# Mutations in a minibinder against an Actinoalloteichus hymeniacidonis phosphotransferase family protein

Target sequence: MRSFRDPAQWSEWVPAVLLGTPSRSMWVAVSCNRAQGHILVEGHHPARRPSLAALTTGATTEVINALRYRRRRDITVPAIGNGLEDRELLVADPGDESALVTIRNTQSILGRWSVHTHRLPELCWALKHAHGLVSGTESAAAIVPTDLAATIAGGAP

Starting binder sequence: SEKEILLEFFKQKAYELKIFRAEVKAVAEARGSGEDSEEIELAIQLMQLHIDSLERRIARLEREIEEERNQ

Predicted complex (target, then binder):
């Protein structure tokens, strides 16, 4: 598992809330491993290693489609974890307020990150960009898309 | 302007991520070495890569805003 050996190294970090007792302000990070063809989603924890879900381009496209502003739906995709074990990435749309990103293995939930609805375009853009880097259609220097800008400026067109 | 709103957004994000990176780094130094320490160090490096990217976006937006004012 290697997310940072690409010469054009890149990552994008999206604020989220790690659910727990208590919940913590935290981050979901997106990066890639172009040599292995993986999009890397990491759910962060306070002061310990992140929980990794490495996705194929196909799984990433399914997540992107599930996160699209007008087509949000629950989705589960296969993933590979640290040490190449089987994992899943789950995205549940628990209503209008936030989406719940869960990373799990066969035995347990490794963590759950609540991503507020107004941050979902940022997460979606990060996944699209990582997909493009892996597919060779994007560069690491790309500017944030206009649809994200409009959402940050107040959402409604 | 839309560029000014984006500029403030990226500045705030960079600020928050710098704080988080410093906190993770401080805890990692207090804990010392272990298998997880390599992955935590990689996360710290990734945070720095994103901060650097945000600062490049900020600088580009600042130049574009200044150029538009001079027209």

The target was a phosphotransferase family protein from Actinoalloteichus hymeniacidonis, and the binder was a 71-residue design that met it with two helices. The first ran from a helical patch around the target's Glu122, Ala149 and Ile152 to strands carrying Trp13 and Trp27. The second lay across the target's N-terminal segment and the loop holding Arg48 and Arg49. All structures and changes in binding were computed, and none was measured.

## 1. K13H

Lys13, in the binder's first helix, formed salt bridges with the target's Glu12 and Glu122, hydrogen-bonded to the backbone of Trp13 and lay against Trp27. K13H was flagged as probably binding far more loosely than the starting design and was dropped. No reliable pose emerged. Histidine is shorter and mostly uncharged, so it likely could not bridge the glutamates.

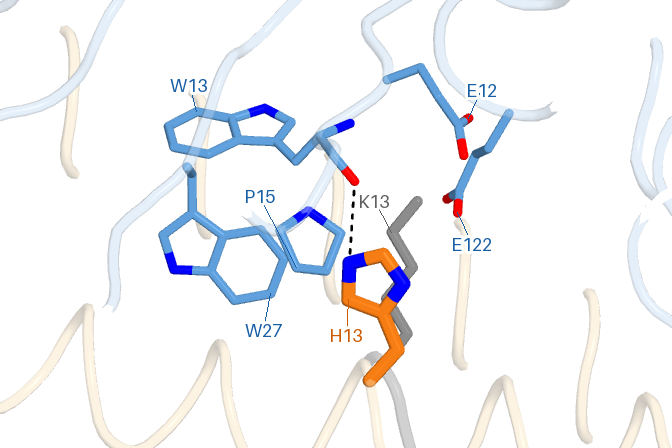
K13H near the target's Glu12, Trp13, Trp27 and Glu122, with the old side chain gray, the new one orange and target residues blue. Each close-up shows one of several predicted models, with close polar atoms joined by dashes; the text follows the consensus of the predictions, so the two can differ.

## 2. E2L

Glu2, at the start of the binder's first helix, rested on the target's Ala149. With E2L, the binder was predicted to bind about as strongly, and the starting design was kept. Leucine touched the same alanine, suggesting that extra hydrophobicity had little to gain at this edge.

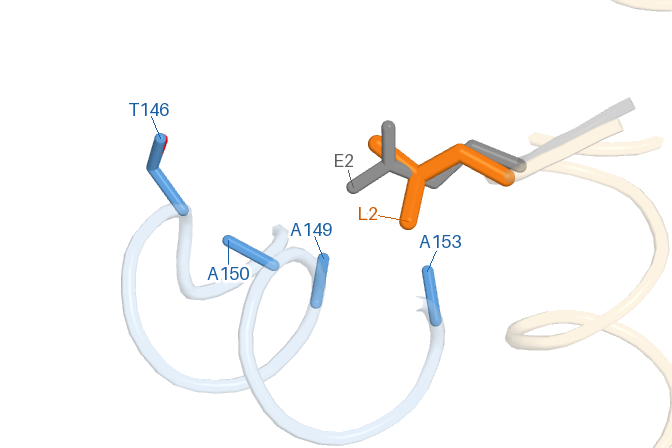
E2L near the target's Ala149 and Ala153.

## 3. F10R, D36G and L46H

The binder's Phe10 touched the target's Val144, Asp36 formed a salt bridge with Arg49, and Leu46 touched Phe4. With F10R, D36G and L46H together, the predicted association deteriorated sharply, and the variant was discarded. It could not be placed with confidence. Making hydrophobic positions polar, removing a charge and putting glycine in a helix could each have contributed.

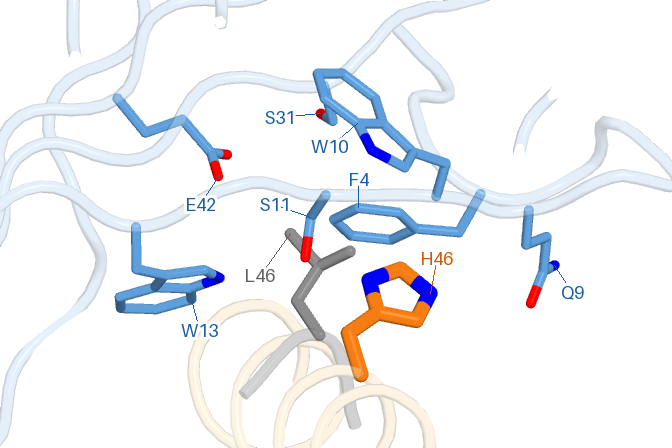
L46H near the target's Phe4, Ser11 and Trp13, with the variant laid onto the earlier design's pose.

## 4. I40S

Ile40, in the binder's second helix, lay against the target's Arg48. I40S seemed unfavorable to predicted binding and was not kept. Serine made no lasting contact and the binder shifted, separating its Asp36 from the target's Arg49 and its Lys13 from Trp27. Isoleucine's bulk may have helped seat the helix against this loop.

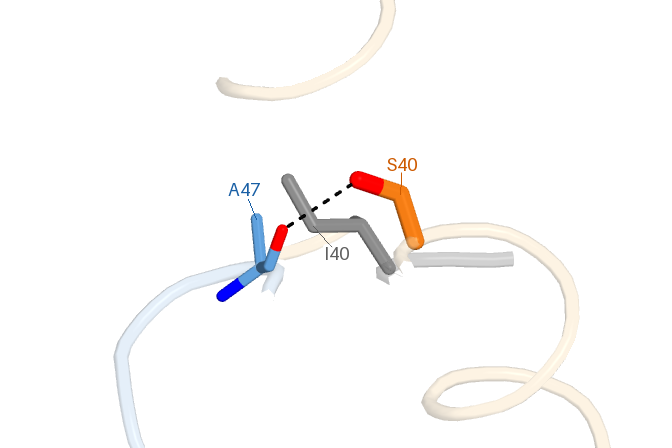
I40S near the target's Ala47, with the old binder laid onto the new pose.

## 5. F20M

Phe20, in the binder's first helix, sat on the target's Met26 and Trp27. F20M was flagged as probably much weaker in binding and was rejected. The model found no dependable pose. Methionine is also hydrophobic, so this surface probably called for the shape of a flat, rigid ring as well.

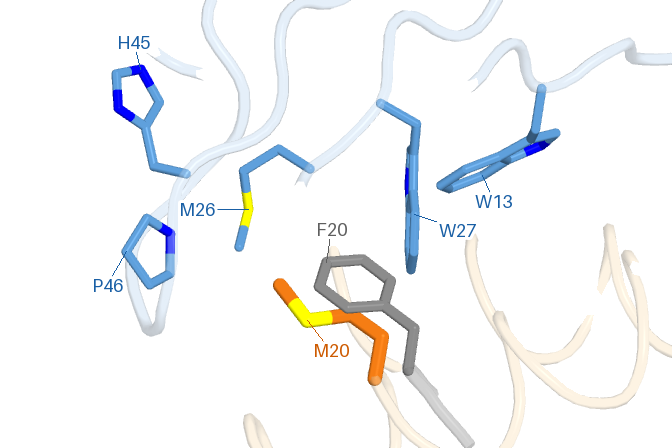
F20M near the target's Trp13, Met26 and Trp27.

## 6. E39Y

Glu39, in the binder's second helix, lay along the target's Arg49 and formed a salt bridge with it. Given E39Y, the binder was expected to bind more strongly, and this variant became the best design so far. Tyrosine gave up the salt bridge but stayed against Arg49 and also reached the target's Met1 and Asn82. Its broad ring probably covered more surface, while the binder's Asp36 could still pair with the arginine.

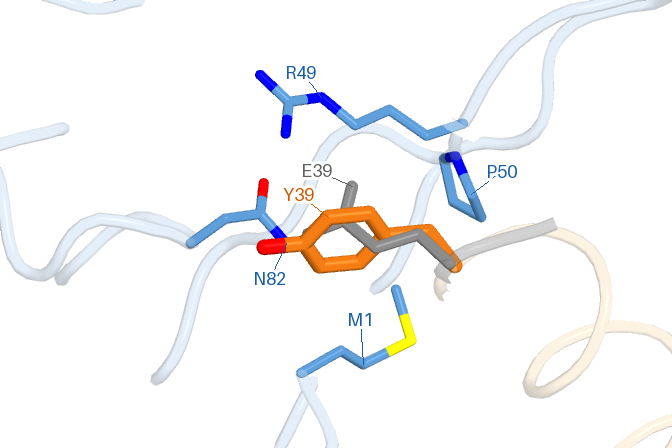
E39Y near the target's Met1, Arg49 and Asn82.

## 7. L46I

In the E39Y design, the binder's Leu46 nestled among the target's Arg5, Ser11 and Trp13. With L46I, the modelled association worsened greatly, so leucine stayed. No trustworthy pose was obtained. Isoleucine has the same volume but branches nearer the backbone, which may have spoiled a close fit.

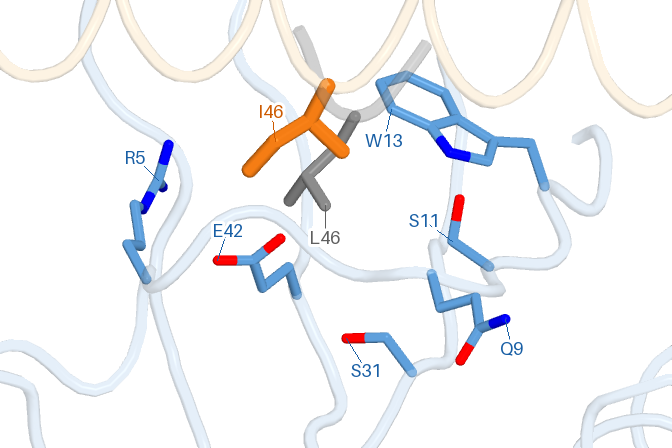
L46I near the target's Arg5, Ser11 and Trp13.

## 8. F9L, F20A and I40M

The binder's Phe9 touched the target's Arg119, Glu122 and Ile152, and Phe20 touched Met26 and Trp27, while Ile40 now had no stable partner. F9L, F20A and I40M together appeared highly unfavorable to predicted binding and were set aside. In a shifted pose, Leu9 retained only the target's Glu122, Ala20 just grazed Trp27, and Met40 reached Ala47. The salt bridge from the binder's Asp36 also broke. Losing the rings was a plausible cause, though no mutation could be singled out.

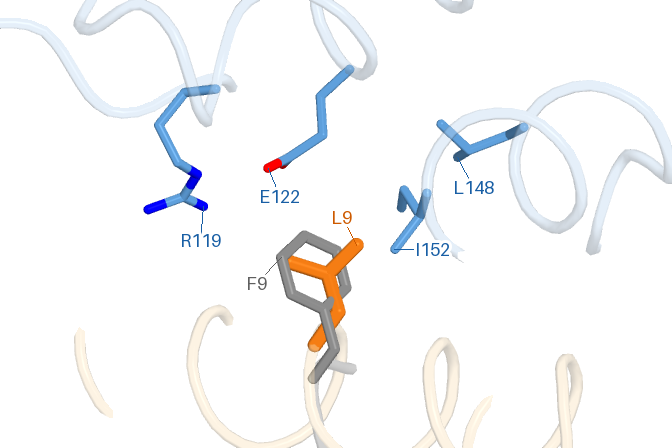
F9L near the target's Arg119, Glu122, Leu148 and Ile152.

## 9. A43I

Ala43, in the binder's second helix, only brushed the target's Trp13 and His44. A43I was flagged as probably binding far less tightly than the best design so far and was dropped. Isoleucine pressed against the target's His44 and Pro50, while the binder's Leu46 left Trp13 and met Pro7. The added bulk may have wedged the helix away from the tryptophan.

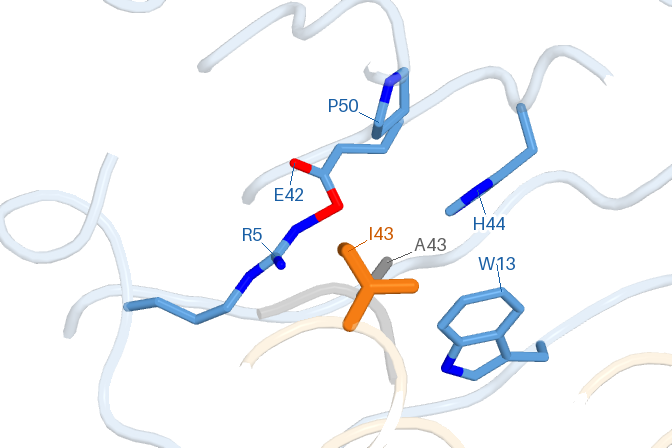
A43I near the target's Trp13, His44 and Pro50.

## 10. M47A

Met47, one turn further along the binder, rested on the target's Trp13. With M47A, the binder was predicted to bind much less strongly, so methionine stayed. Alanine hardly reached the tryptophan, and the binder moved, losing its contacts from Lys13 to the target's Trp27 and from Tyr39 to Met1, along with the Asp36 salt bridge. The long side chain probably helped fix the whole pose.

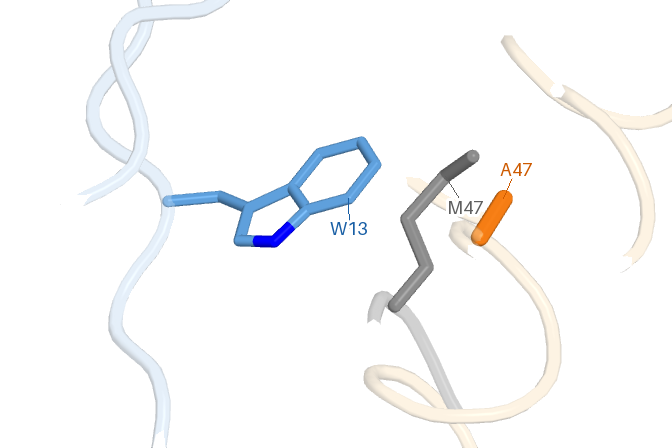
M47A near the target's Trp13.

## 11. L6F

Leu6, in the binder's first helix, touched the target's Ala149 and Ile152. With L6F, the computed association improved, and the variant became the best design so far, carrying E39Y and L6F. Phenylalanine kept those contacts and added the target's Ala153. The small alanines likely left room for a larger hydrophobic group. The gain came although the binder's Lys13 lost its salt bridge with the target's Glu12, and His50 its hydrogen bond to the Ser11 backbone.

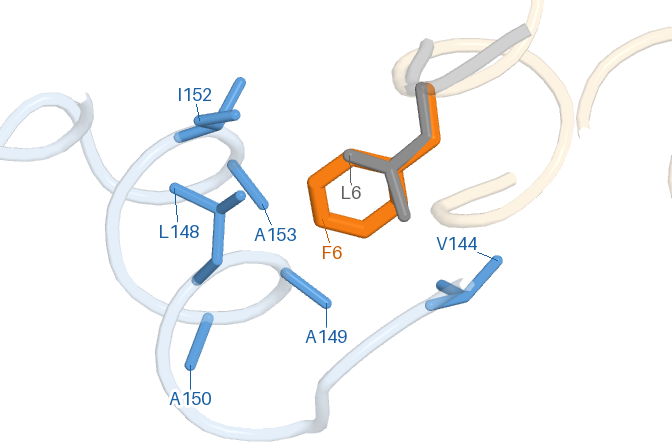
L6F near the target's Ala149, Ile152 and Ala153.

## 12. E8A

Glu8, in the binder's first helix, had no persistent contact with the target. E8A seemed strongly unfavorable to predicted binding and was not adopted. Alanine made no lasting contact either. The bonds lost with L6F returned, but the binder's Phe20 lost the target's His44 and Pro46, and Glu23 also lost Pro46. These distant changes did not clearly explain so large an effect.

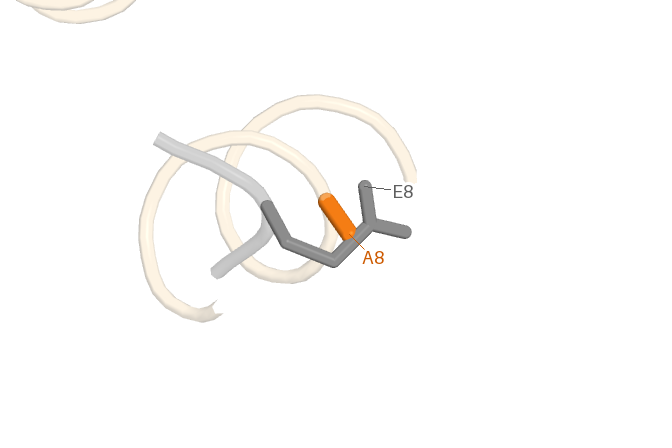
E8A, with no target residue close enough to be drawn.

## 13. E2K

The binder's Glu2 now only skimmed the target's Ala153. E2K was flagged as probably much looser in binding and was discarded. Lysine found no stable partner. The binder's Lys13 regained the target's Glu12, while Phe20 and Glu23 lost the same contacts as with E8A. Leucine had been tolerated here earlier, so the added positive charge may have been the problem, but the contacts left the cause unclear.

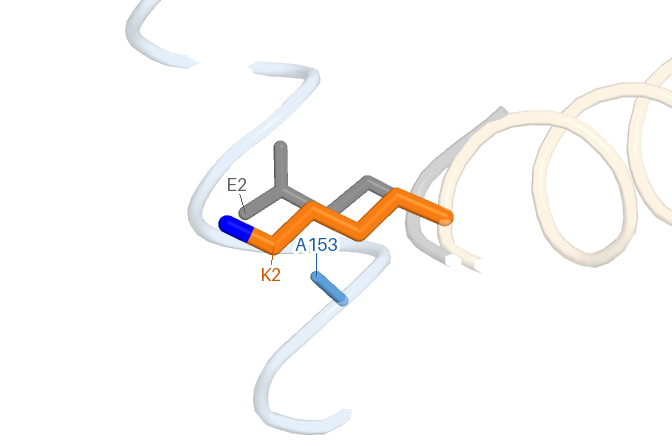
E2K near the target's Ala153.

## 14. F20M, D36E and L42D

The binder's Phe20 now lay among the target's Trp13, Ser25, Trp27, His44 and Pro46. Its Asp36 paired with the target's Arg49, and its Leu42 lightly touched Arg2 and Arg5. With F20M, D36E and L42D, the binder was expected to bind far more weakly, and the variant was rejected. No convincing pose was found. F20M alone had done the same earlier and may have been enough, leaving the effects of the other mutations unknown.

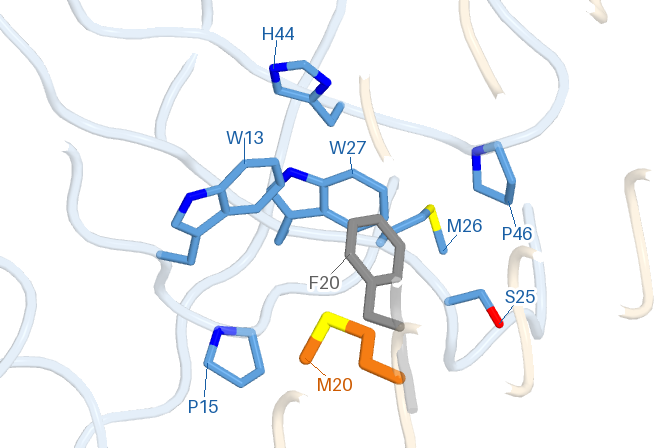
F20M near the target's Trp13, Trp27, His44 and Pro46.

## 15. V27I, H50G and R60Y

The binder's Val27 touched the target's Pro46, and Arg60 grazed Ile143. The binder's His50 lay against the target's Ser11, Glu12 and Trp13, hydrogen-bonding to Glu12 and the Trp13 backbone. With V27I, H50G and R60Y, the predicted association improved, and all three were carried into the new best design so far.

Ile27 only brushed the target's Pro46, Gly50 hydrogen-bonded through its backbone to Ser11, and Tyr60 settled on Ile143. The binder's Lys13 regained its salt bridge with the target's Glu12, while Tyr39 lost touch with Pro50. Glycine may have let the helix approach more closely, and tyrosine may have covered the isoleucine better, but their shares could not be separated.

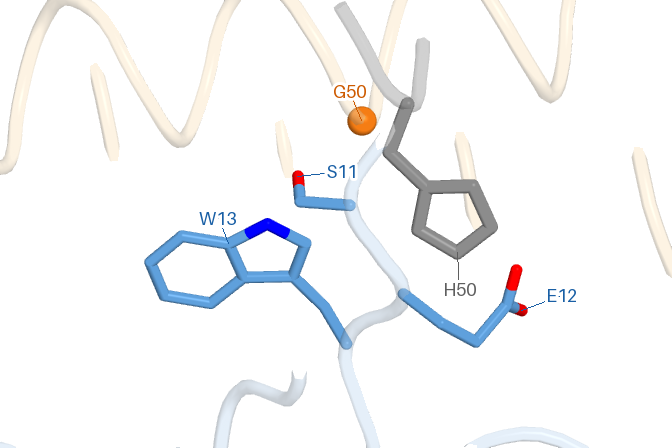
H50G near the target's Ser11, Glu12 and Trp13.

## 16. F6H, F20V and R57K

The binder's Phe6 touched the target's Ala149 and Ile152, and Phe20 touched Met26 and Trp27. Its Arg57 formed a salt bridge with the target's Glu12 and lay against Trp125 and Ile143. F6H, F20V and R57K together looked very unfavorable to predicted binding and were dropped. The pose could not be established. A more polar ring, a lost ring and a slimmer cation might each have weakened the fit.

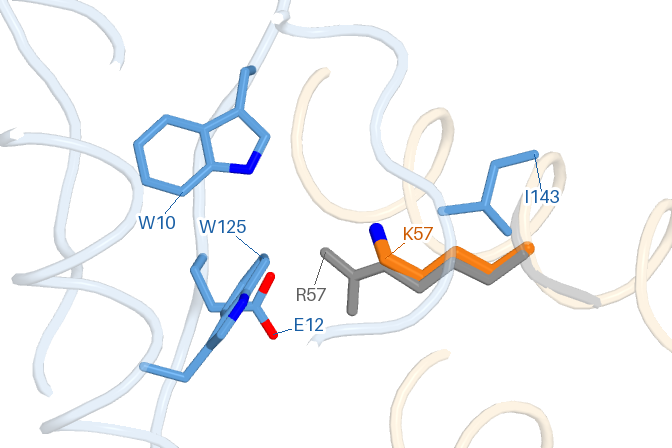
R57K near the target's Glu12, Trp125 and Ile143, with the variant laid onto the earlier design's pose.

## 17. D36Y

The binder's Asp36 lay against the target's Arg49, forming a salt bridge with its side chain and a hydrogen bond with its backbone. D36Y was flagged as probably looser in binding than the best design so far and was not kept. Tyrosine held no lasting contact. The binder's Tyr39 gained the target's Arg48, but Lys13 lost Trp27. A short carboxylate probably suited this spot because it could engage both parts of Arg49.

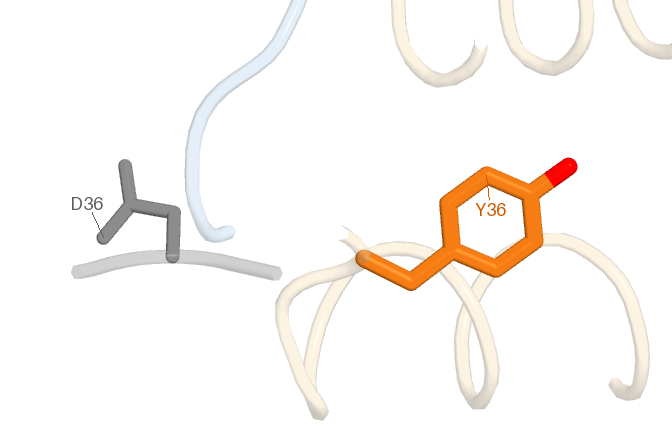
D36Y, with the old binder laid onto the new pose and no target residue close enough to be drawn.

## The final design

The best design overall was variant 15, carrying L6F, V27I, E39Y, H50G and R60Y. It was predicted to bind far better than the starting design, with a confidently modelled interface.

Final binder sequence: SEKEIFLEFFKQKAYELKIFRAEVKAIAEARGSGEDSEYIELAIQLMQLGIDSLERRIAYLEREIEEERNQ

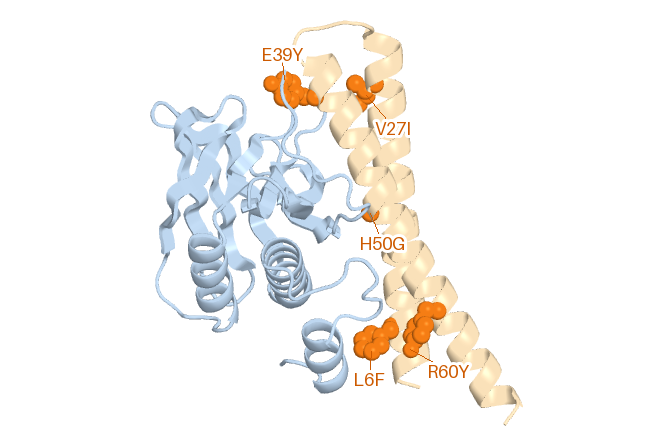
The final complex, with the target pale blue, the binder pale orange and the side chains that differ from the start as orange spheres.

## What the predictions favored

On the binder's first helix, the predictions favored a long cation, Lys13, between the target's Glu12 and Glu122. They also favored aromatic rings, with Phe6 over the target's Ala149 and Ile152, and Phe20 against Met26 and Trp27. The binder's Phe9 and Phe10 added hydrophobic contacts, though neither was tested alone.

On the second helix, they favored Asp36 and Tyr39 at the target's Arg49, supported by a bulky Ile40. Around the target's Trp13, the preferred fit was a small Ala43, leucine at 46 and a long Met47. The binder's Ile27, Gly50 and Tyr60 were favored only as a set, and its Arg57 supplied a further charge at the target's Glu12.

The predictions argued against replacing the binder's Lys13 or Phe20, putting tyrosine at 36, enlarging Ala43, changing the branching of Leu46, or shortening Ile40 or Met47. They also disfavored E8A and E2K, for reasons that remained unclear.